How can a small helical protein hold on to a surface where greasy side chains sit among lysines and exposed backbone groups? That was the problem posed by this site on the ribonuclease P protein component from Erysipelotrichia, a patch built from strands, loops and parts of helices. All structures and effects on binding described here were computed, so they are plausible estimates and not measurements.

Target sequence: MKKTNRVTANNDFAKIVKTGMTKKNESFTIHVLANELKKTRIGISVSSRLGSAIKRNKIKRQVRAMCDALIDYNFLSVDIVIVVKKQFMLNDFWQNKELLQFLLTLKRGT

Starting binder, 83 residues: QLSEEFKKRLRLLGHDLFVAAFNKLRKARKEKSQTKKEFLKQARKDFDALAKKYGISPENSKDARKAIIAFLAFLFDGDDNDQ

Predicted starting complex, target first:
């Protein structure tokens, strides 16, 4: 996931969470808001309650890898904040990837 | 086969449709002014008009059309049963 495809500004992150459309399952909550950037940007939120900074950074890397496999960042104009839930820690990587794919309702581009 | 120019035009179509449709989706749900069926019917019409604008045939945009409409339908349903 390139820096240009990340939601980095705190104000942008808060706007997406507060005003975006929400979908959820056991491992993730996502917030979806259209943008005007002609690209997809991803923000990843991992609560400090899920572990140490090292553990939280590992979780973010895993979610970025899932996004890279599932998303064509150039297809839509959308910001998505992905909030990782406690059940993520109890599921394996492939279970979580399938759960994220379901929430995104996106197929990999051919 | 897919040329780079075709891919560029398809991406412009996807960008324009999603921005316009997302704003209409939020308004329709807030005001309860359209059913899901009515919203998706309009979104399909909007896609087809944009495909014509960008010179993209129905055959060459079929998969993109299906994907965008499915995502908009998924967003319209929402997870919260609230208002």

The first design carried F74Y in binder helix 3, where the phenylalanine lay against target K23, L103 and T105 and hydrogen-bonded to K23 through its backbone. What F74Y did to predicted binding was weaken it. The variant could not be placed reliably on the target, so no contacts were available to explain the loss.

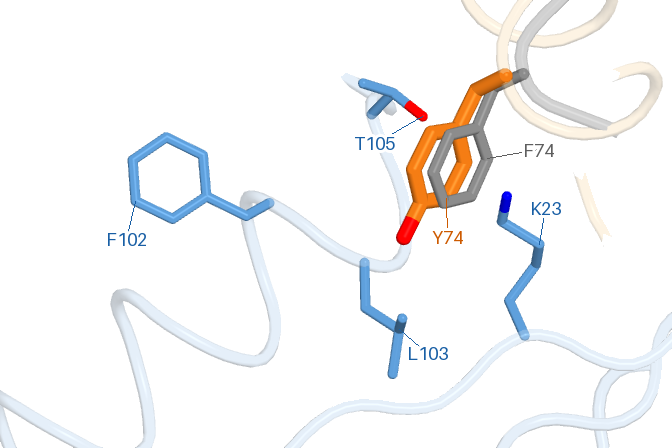
F74Y beside target K23, F102, L103 and T105, with the old side chain in gray, the new one in orange and target residues in blue. Each close-up shows one of several predicted models, with close polar atoms joined by dashes; some don't hold up in repeat predictions, and the text doesn't count them.

F71Y changed another helix 3 ring of the starting binder, one that touched target V32, L76, L104 and L106. The binder was predicted to hold the target about as well as before. Y71 left V32 and L76 but hydrogen-bonded to the backbone of target L103, perhaps an even trade. The replacement was not kept.

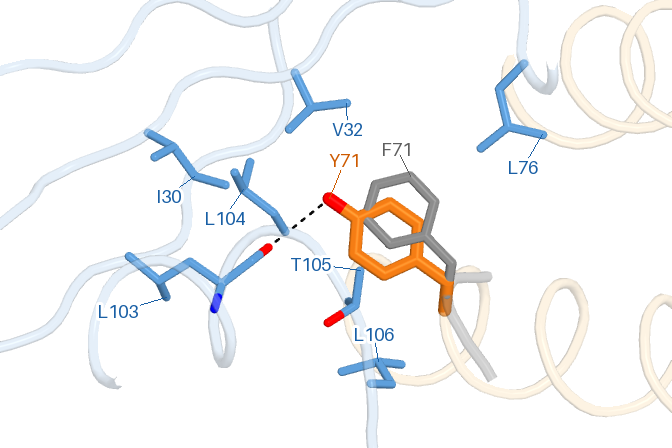
F71Y with target V32, L76, L103, L104 and L106.

R11L, in helix 1, replaced an arginine that rested on target N74. The modelled complex was about as tight as the starting one. L11 touched target N74 and F75, which suggested that neither the charge nor the extra packing mattered much here. R11 stayed.

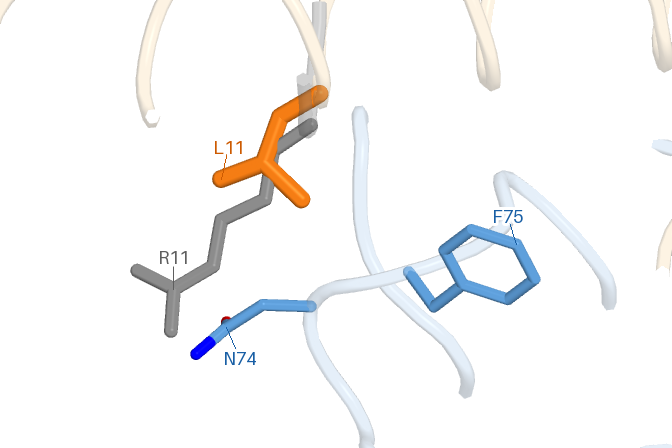
R11L with target N74 and F75.

H15Q replaced a helix 1 histidine that hydrogen-bonded to the target backbone at K38 and N74 and leaned on K38 and L76. Predicted binding after H15Q: improved. Q15 kept those contacts, reached target S77 and added a backbone-to-backbone hydrogen bond with target F75. The flexible amide may have fitted these loops more comfortably than the ring. This became the best design so far.

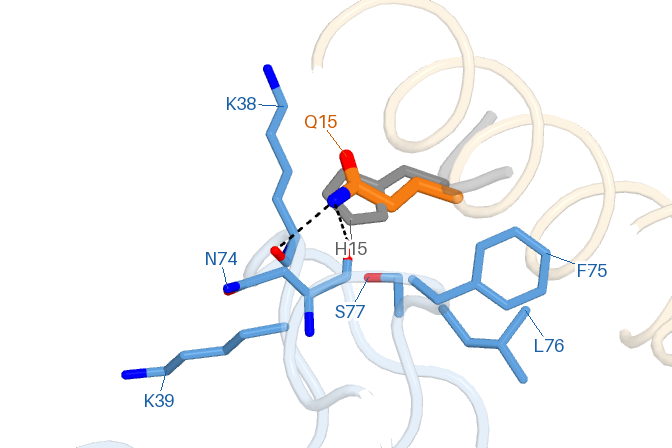
H15Q with target K38, N74, F75, L76 and S77.

On that background, D80L changed an aspartate in the loop after helix 3 that lay against target K24. Its effect was to strengthen predicted binding. L80 settled on target M21, while binder R29 left M21 and binder R26 gained target L33. Covering the methionine with a nonpolar side chain was the likely benefit. H15Q+D80L was carried forward.

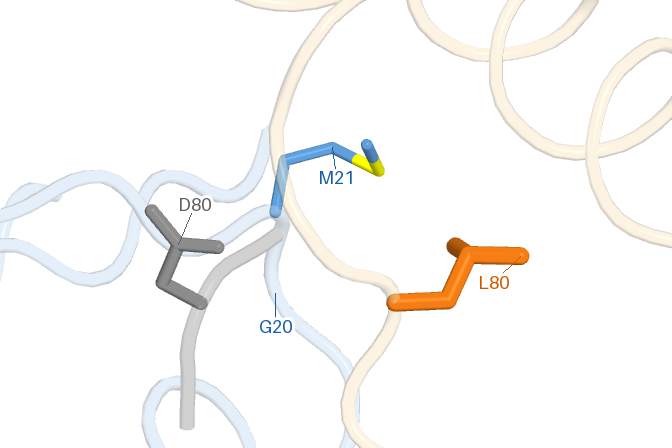
D80L with target G20 and M21, the old binder laid onto the new pose.

G78A added a methyl group in the same binder loop, where glycine only grazed target M21, T22 and K23. The binder was expected to bind worse for it. A78 made closer contact with M21 and K23, so the loss was not obvious from its contacts. The loop may have needed glycine's backbone freedom, and G78 was retained.

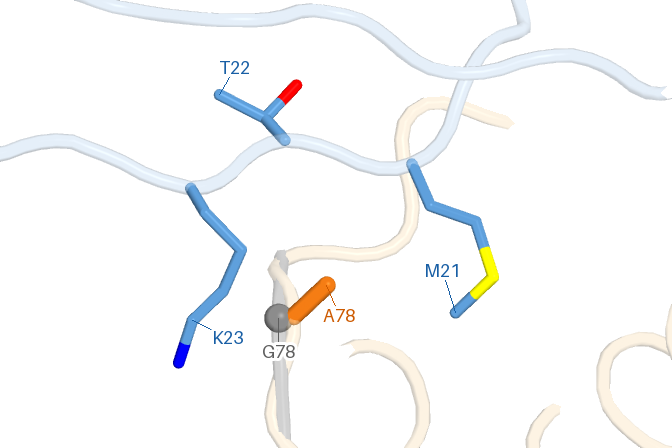
G78A with target M21, T22 and K23.

F74Y was next made on H15Q+D80L, where F74 still met target K23, L103 and T105. The computed complex was less tight than that of the best design so far. Y74 hydrogen-bonded to the L103 backbone, but its own backbone bond to K23 was gone, and binder F71 lost target V32 and L104. Making room for the hydroxyl probably disturbed the neighbouring packing.

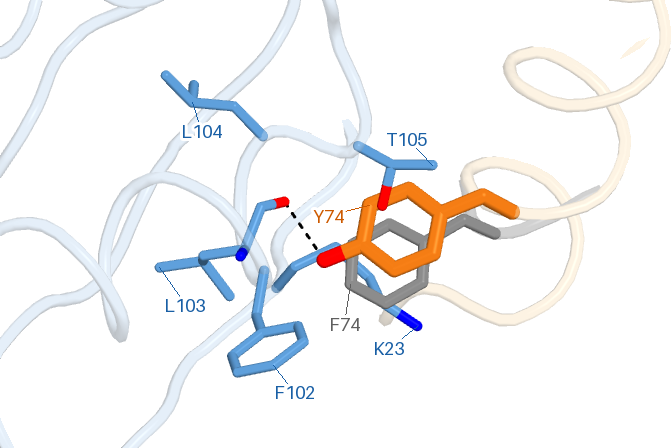
F74Y with target K23, F102, L103, L104 and T105.

L25F enlarged a helix 1 leucine that sat on target M21. Predicted binding after L25F: sharply reduced. No dependable arrangement of the complex emerged. The ring may have been too bulky for the space around M21, but there were no contacts to confirm that.

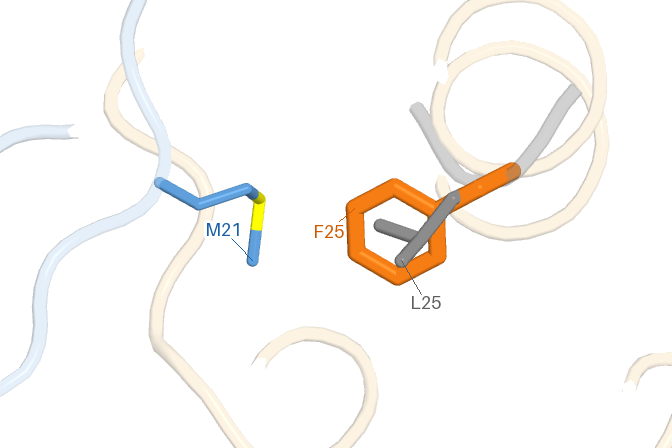
L25F with target M21.

L80N put a small amide in place of the loop leucine that covered target M21. What it did in the model was weaken binding. N80 found no lasting partner on the target, and binder D79 lost its backbone hydrogen bond with target T22. Leucine had apparently helped hold the loop against that strand, and it stayed.

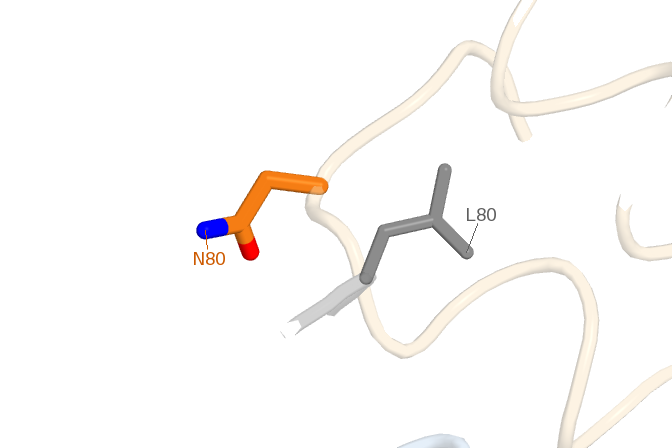
L80N, the old binder laid onto the new pose, with no target residue close enough to be drawn.

F74L exchanged the ring lying on target K23, L103 and T105 for a branched aliphatic chain. This made the binder a poorer predicted partner. L74 kept those neighbours and added target L104, but lacked the backbone hydrogen bond to K23. Tyrosine had lost that bond too, so phenylalanine's particular shape seemed to position this part of the helix.

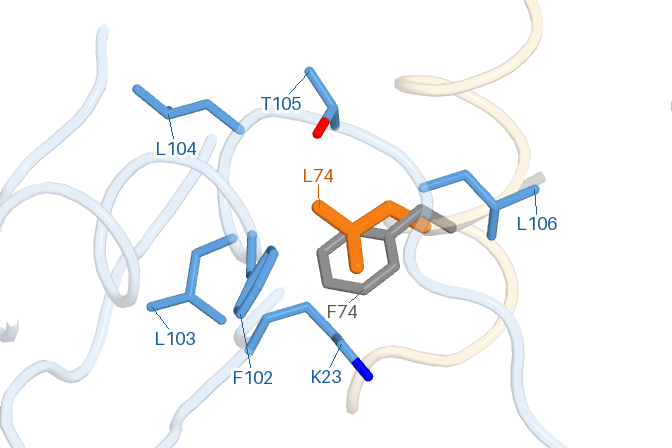
F74L with target K23, F102, L103, L104 and T105.

I68L moved the branch point of a helix 3 side chain that pressed on target F75 and L76. The complex was predicted to be looser than that of the best design so far. L68 lost F75 and only brushed L76. With size and greasiness nearly unchanged, shape was the likely cause.

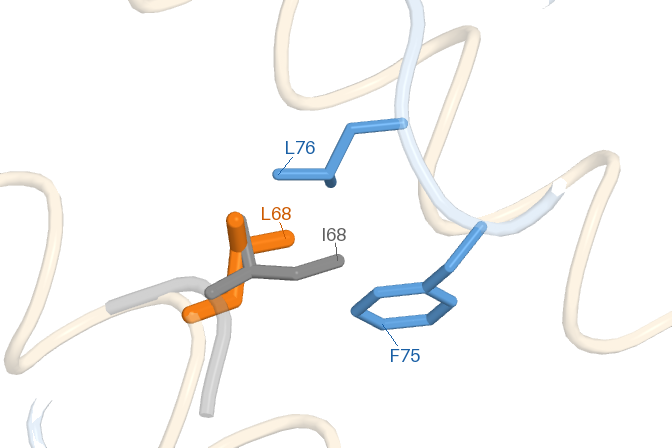
I68L with target F75 and L76.

L80T put a short, hydroxyl-bearing residue where leucine met target M21. Computed binding after L80T: reduced. T80 hydrogen-bonded to target K23 but left M21, and the backbone bond between binder D79 and target T22 disappeared, as it had with asparagine. A new polar contact apparently could not pay for those losses.

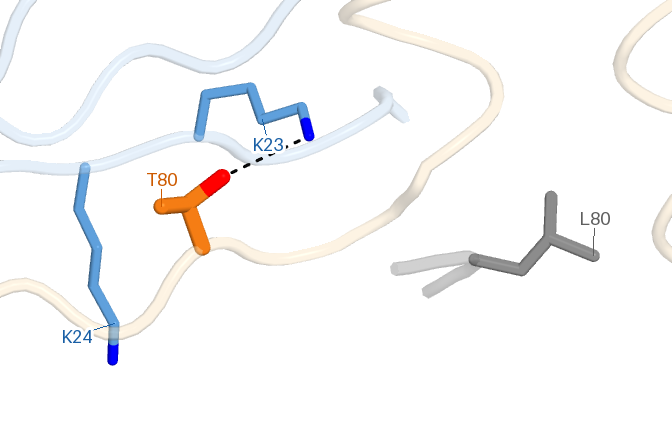
L80T with target K23 and K24, the old binder laid onto the new pose.

Q15H returned histidine to the position where glutamine bonded to the target backbone at K38 and N74 and touched K38, L76 and S77. Its predicted effect was to weaken binding. H15 kept the hydrogen bonds but missed S77, and binder F71 lost target V32, consistent with glutamine fitting better in this background. H15Q+D80L remained the best design so far.

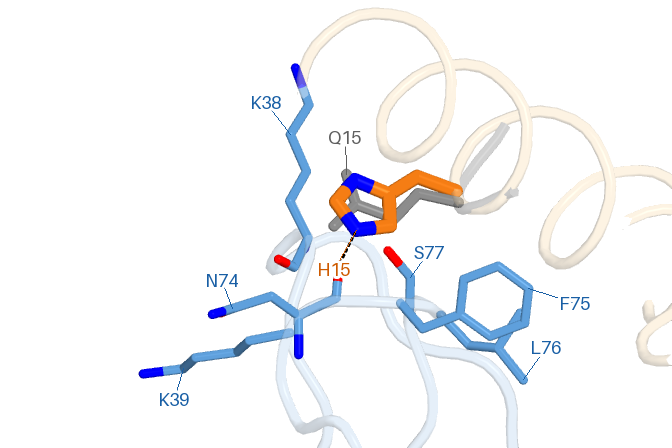
Q15H with target K38, N74, L76 and S77.

G14N gave a side chain to a helix 1 position that had scarcely reached target F75 and L76. The binder was predicted to bind far better with it. N14 lay against F75, and no other contacts changed. It probably filled a gap beside the ring, and replacing glycine may also have steadied the helix, since the new contact alone hardly explained so large a gain. G14N+H15Q+D80L became the best design so far.

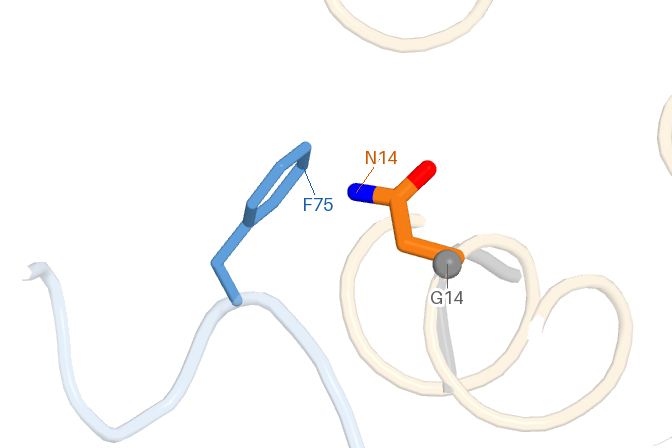
G14N with target F75.

Q15M placed a nonpolar chain of similar length where the amide bonded to the target backbone at K38 and N74. The modelled complex was far less tight than that of the best design so far. M15 touched target K38, N74, F75 and L76 but made no hydrogen bonds to them. It likely covered backbone groups without giving them a polar partner, and it was dropped.

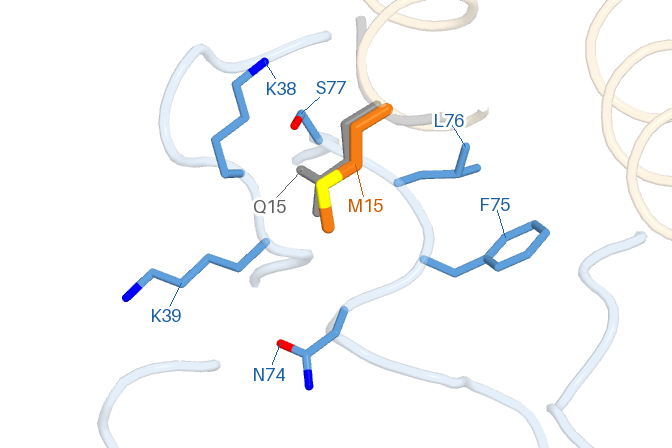
Q15M with target K38, N74, F75 and L76.

Q15H was then made with N14 present, again replacing a glutamine that engaged target K38, N74, L76 and S77. Predicted binding after Q15H: about unchanged. H15 bonded to the backbone of N74 but not K38, and this time it reached S77, while binder D16 lost its salt bridge with target K38. The contacts did not clearly explain the tolerance, though support from neighbouring N14 may have made the choice between these polar residues less important. Q15 was kept.

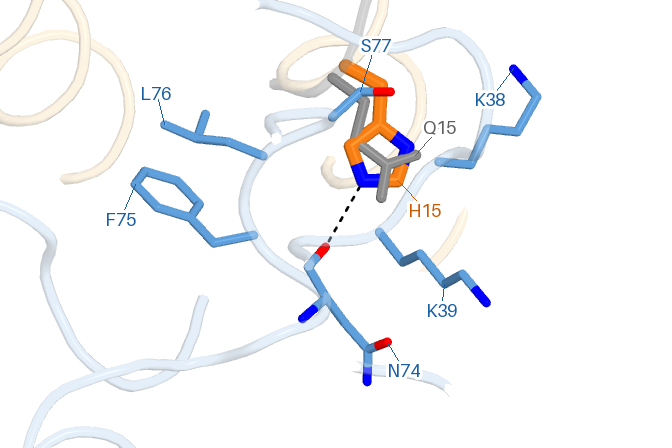
Q15H with target K38, K39, N74, F75, L76 and S77.

The best design overall was G14N+H15Q+D80L, which had a confidently modelled interface and was predicted to bind far better than the starting binder.

Final sequence: QLSEEFKKRLRLLNQDLFVAAFNKLRKARKEKSQTKKEFLKQARKDFDALAKKYGISPENSKDARKAIIAFLAFLFDGDLNDQ

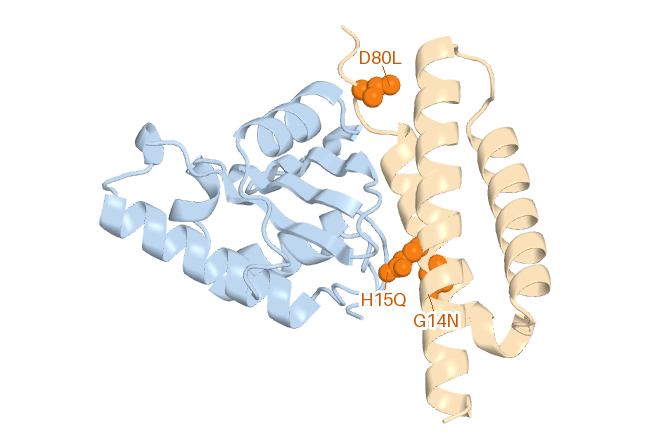
The whole final complex, with the target in pale blue, the binder in pale orange and the side chains from G14N+H15Q+D80L as orange spheres.

Taken together, the predictions favored a binder with a nonpolar centre and well-placed polar groups around it. Binder F18, F22, F71 and L75 together covered the target's patch of V32, L33, A34, L76, V78 and L104, although only F71 was varied, and it tolerated tyrosine. At the target's loops, the predictions favored asparagine over glycine at binder position 14 and isoleucine over leucine at 68, both against target F75. Position 15 called for a side chain able to hydrogen-bond to the target backbone, with glutamine matching or beating histidine depending on the background. Position 11 accepted either arginine or leucine.

Around target M21 and K23, the preferred binder residues were leucine at 25 and 80, phenylalanine at 74 and glycine at 78. The choices to avoid, by these predictions, were methionine at 15 and phenylalanine at 25 above all, followed by tyrosine or leucine at 74, leucine at 68, alanine at 78 and small polar or acidic residues at 80.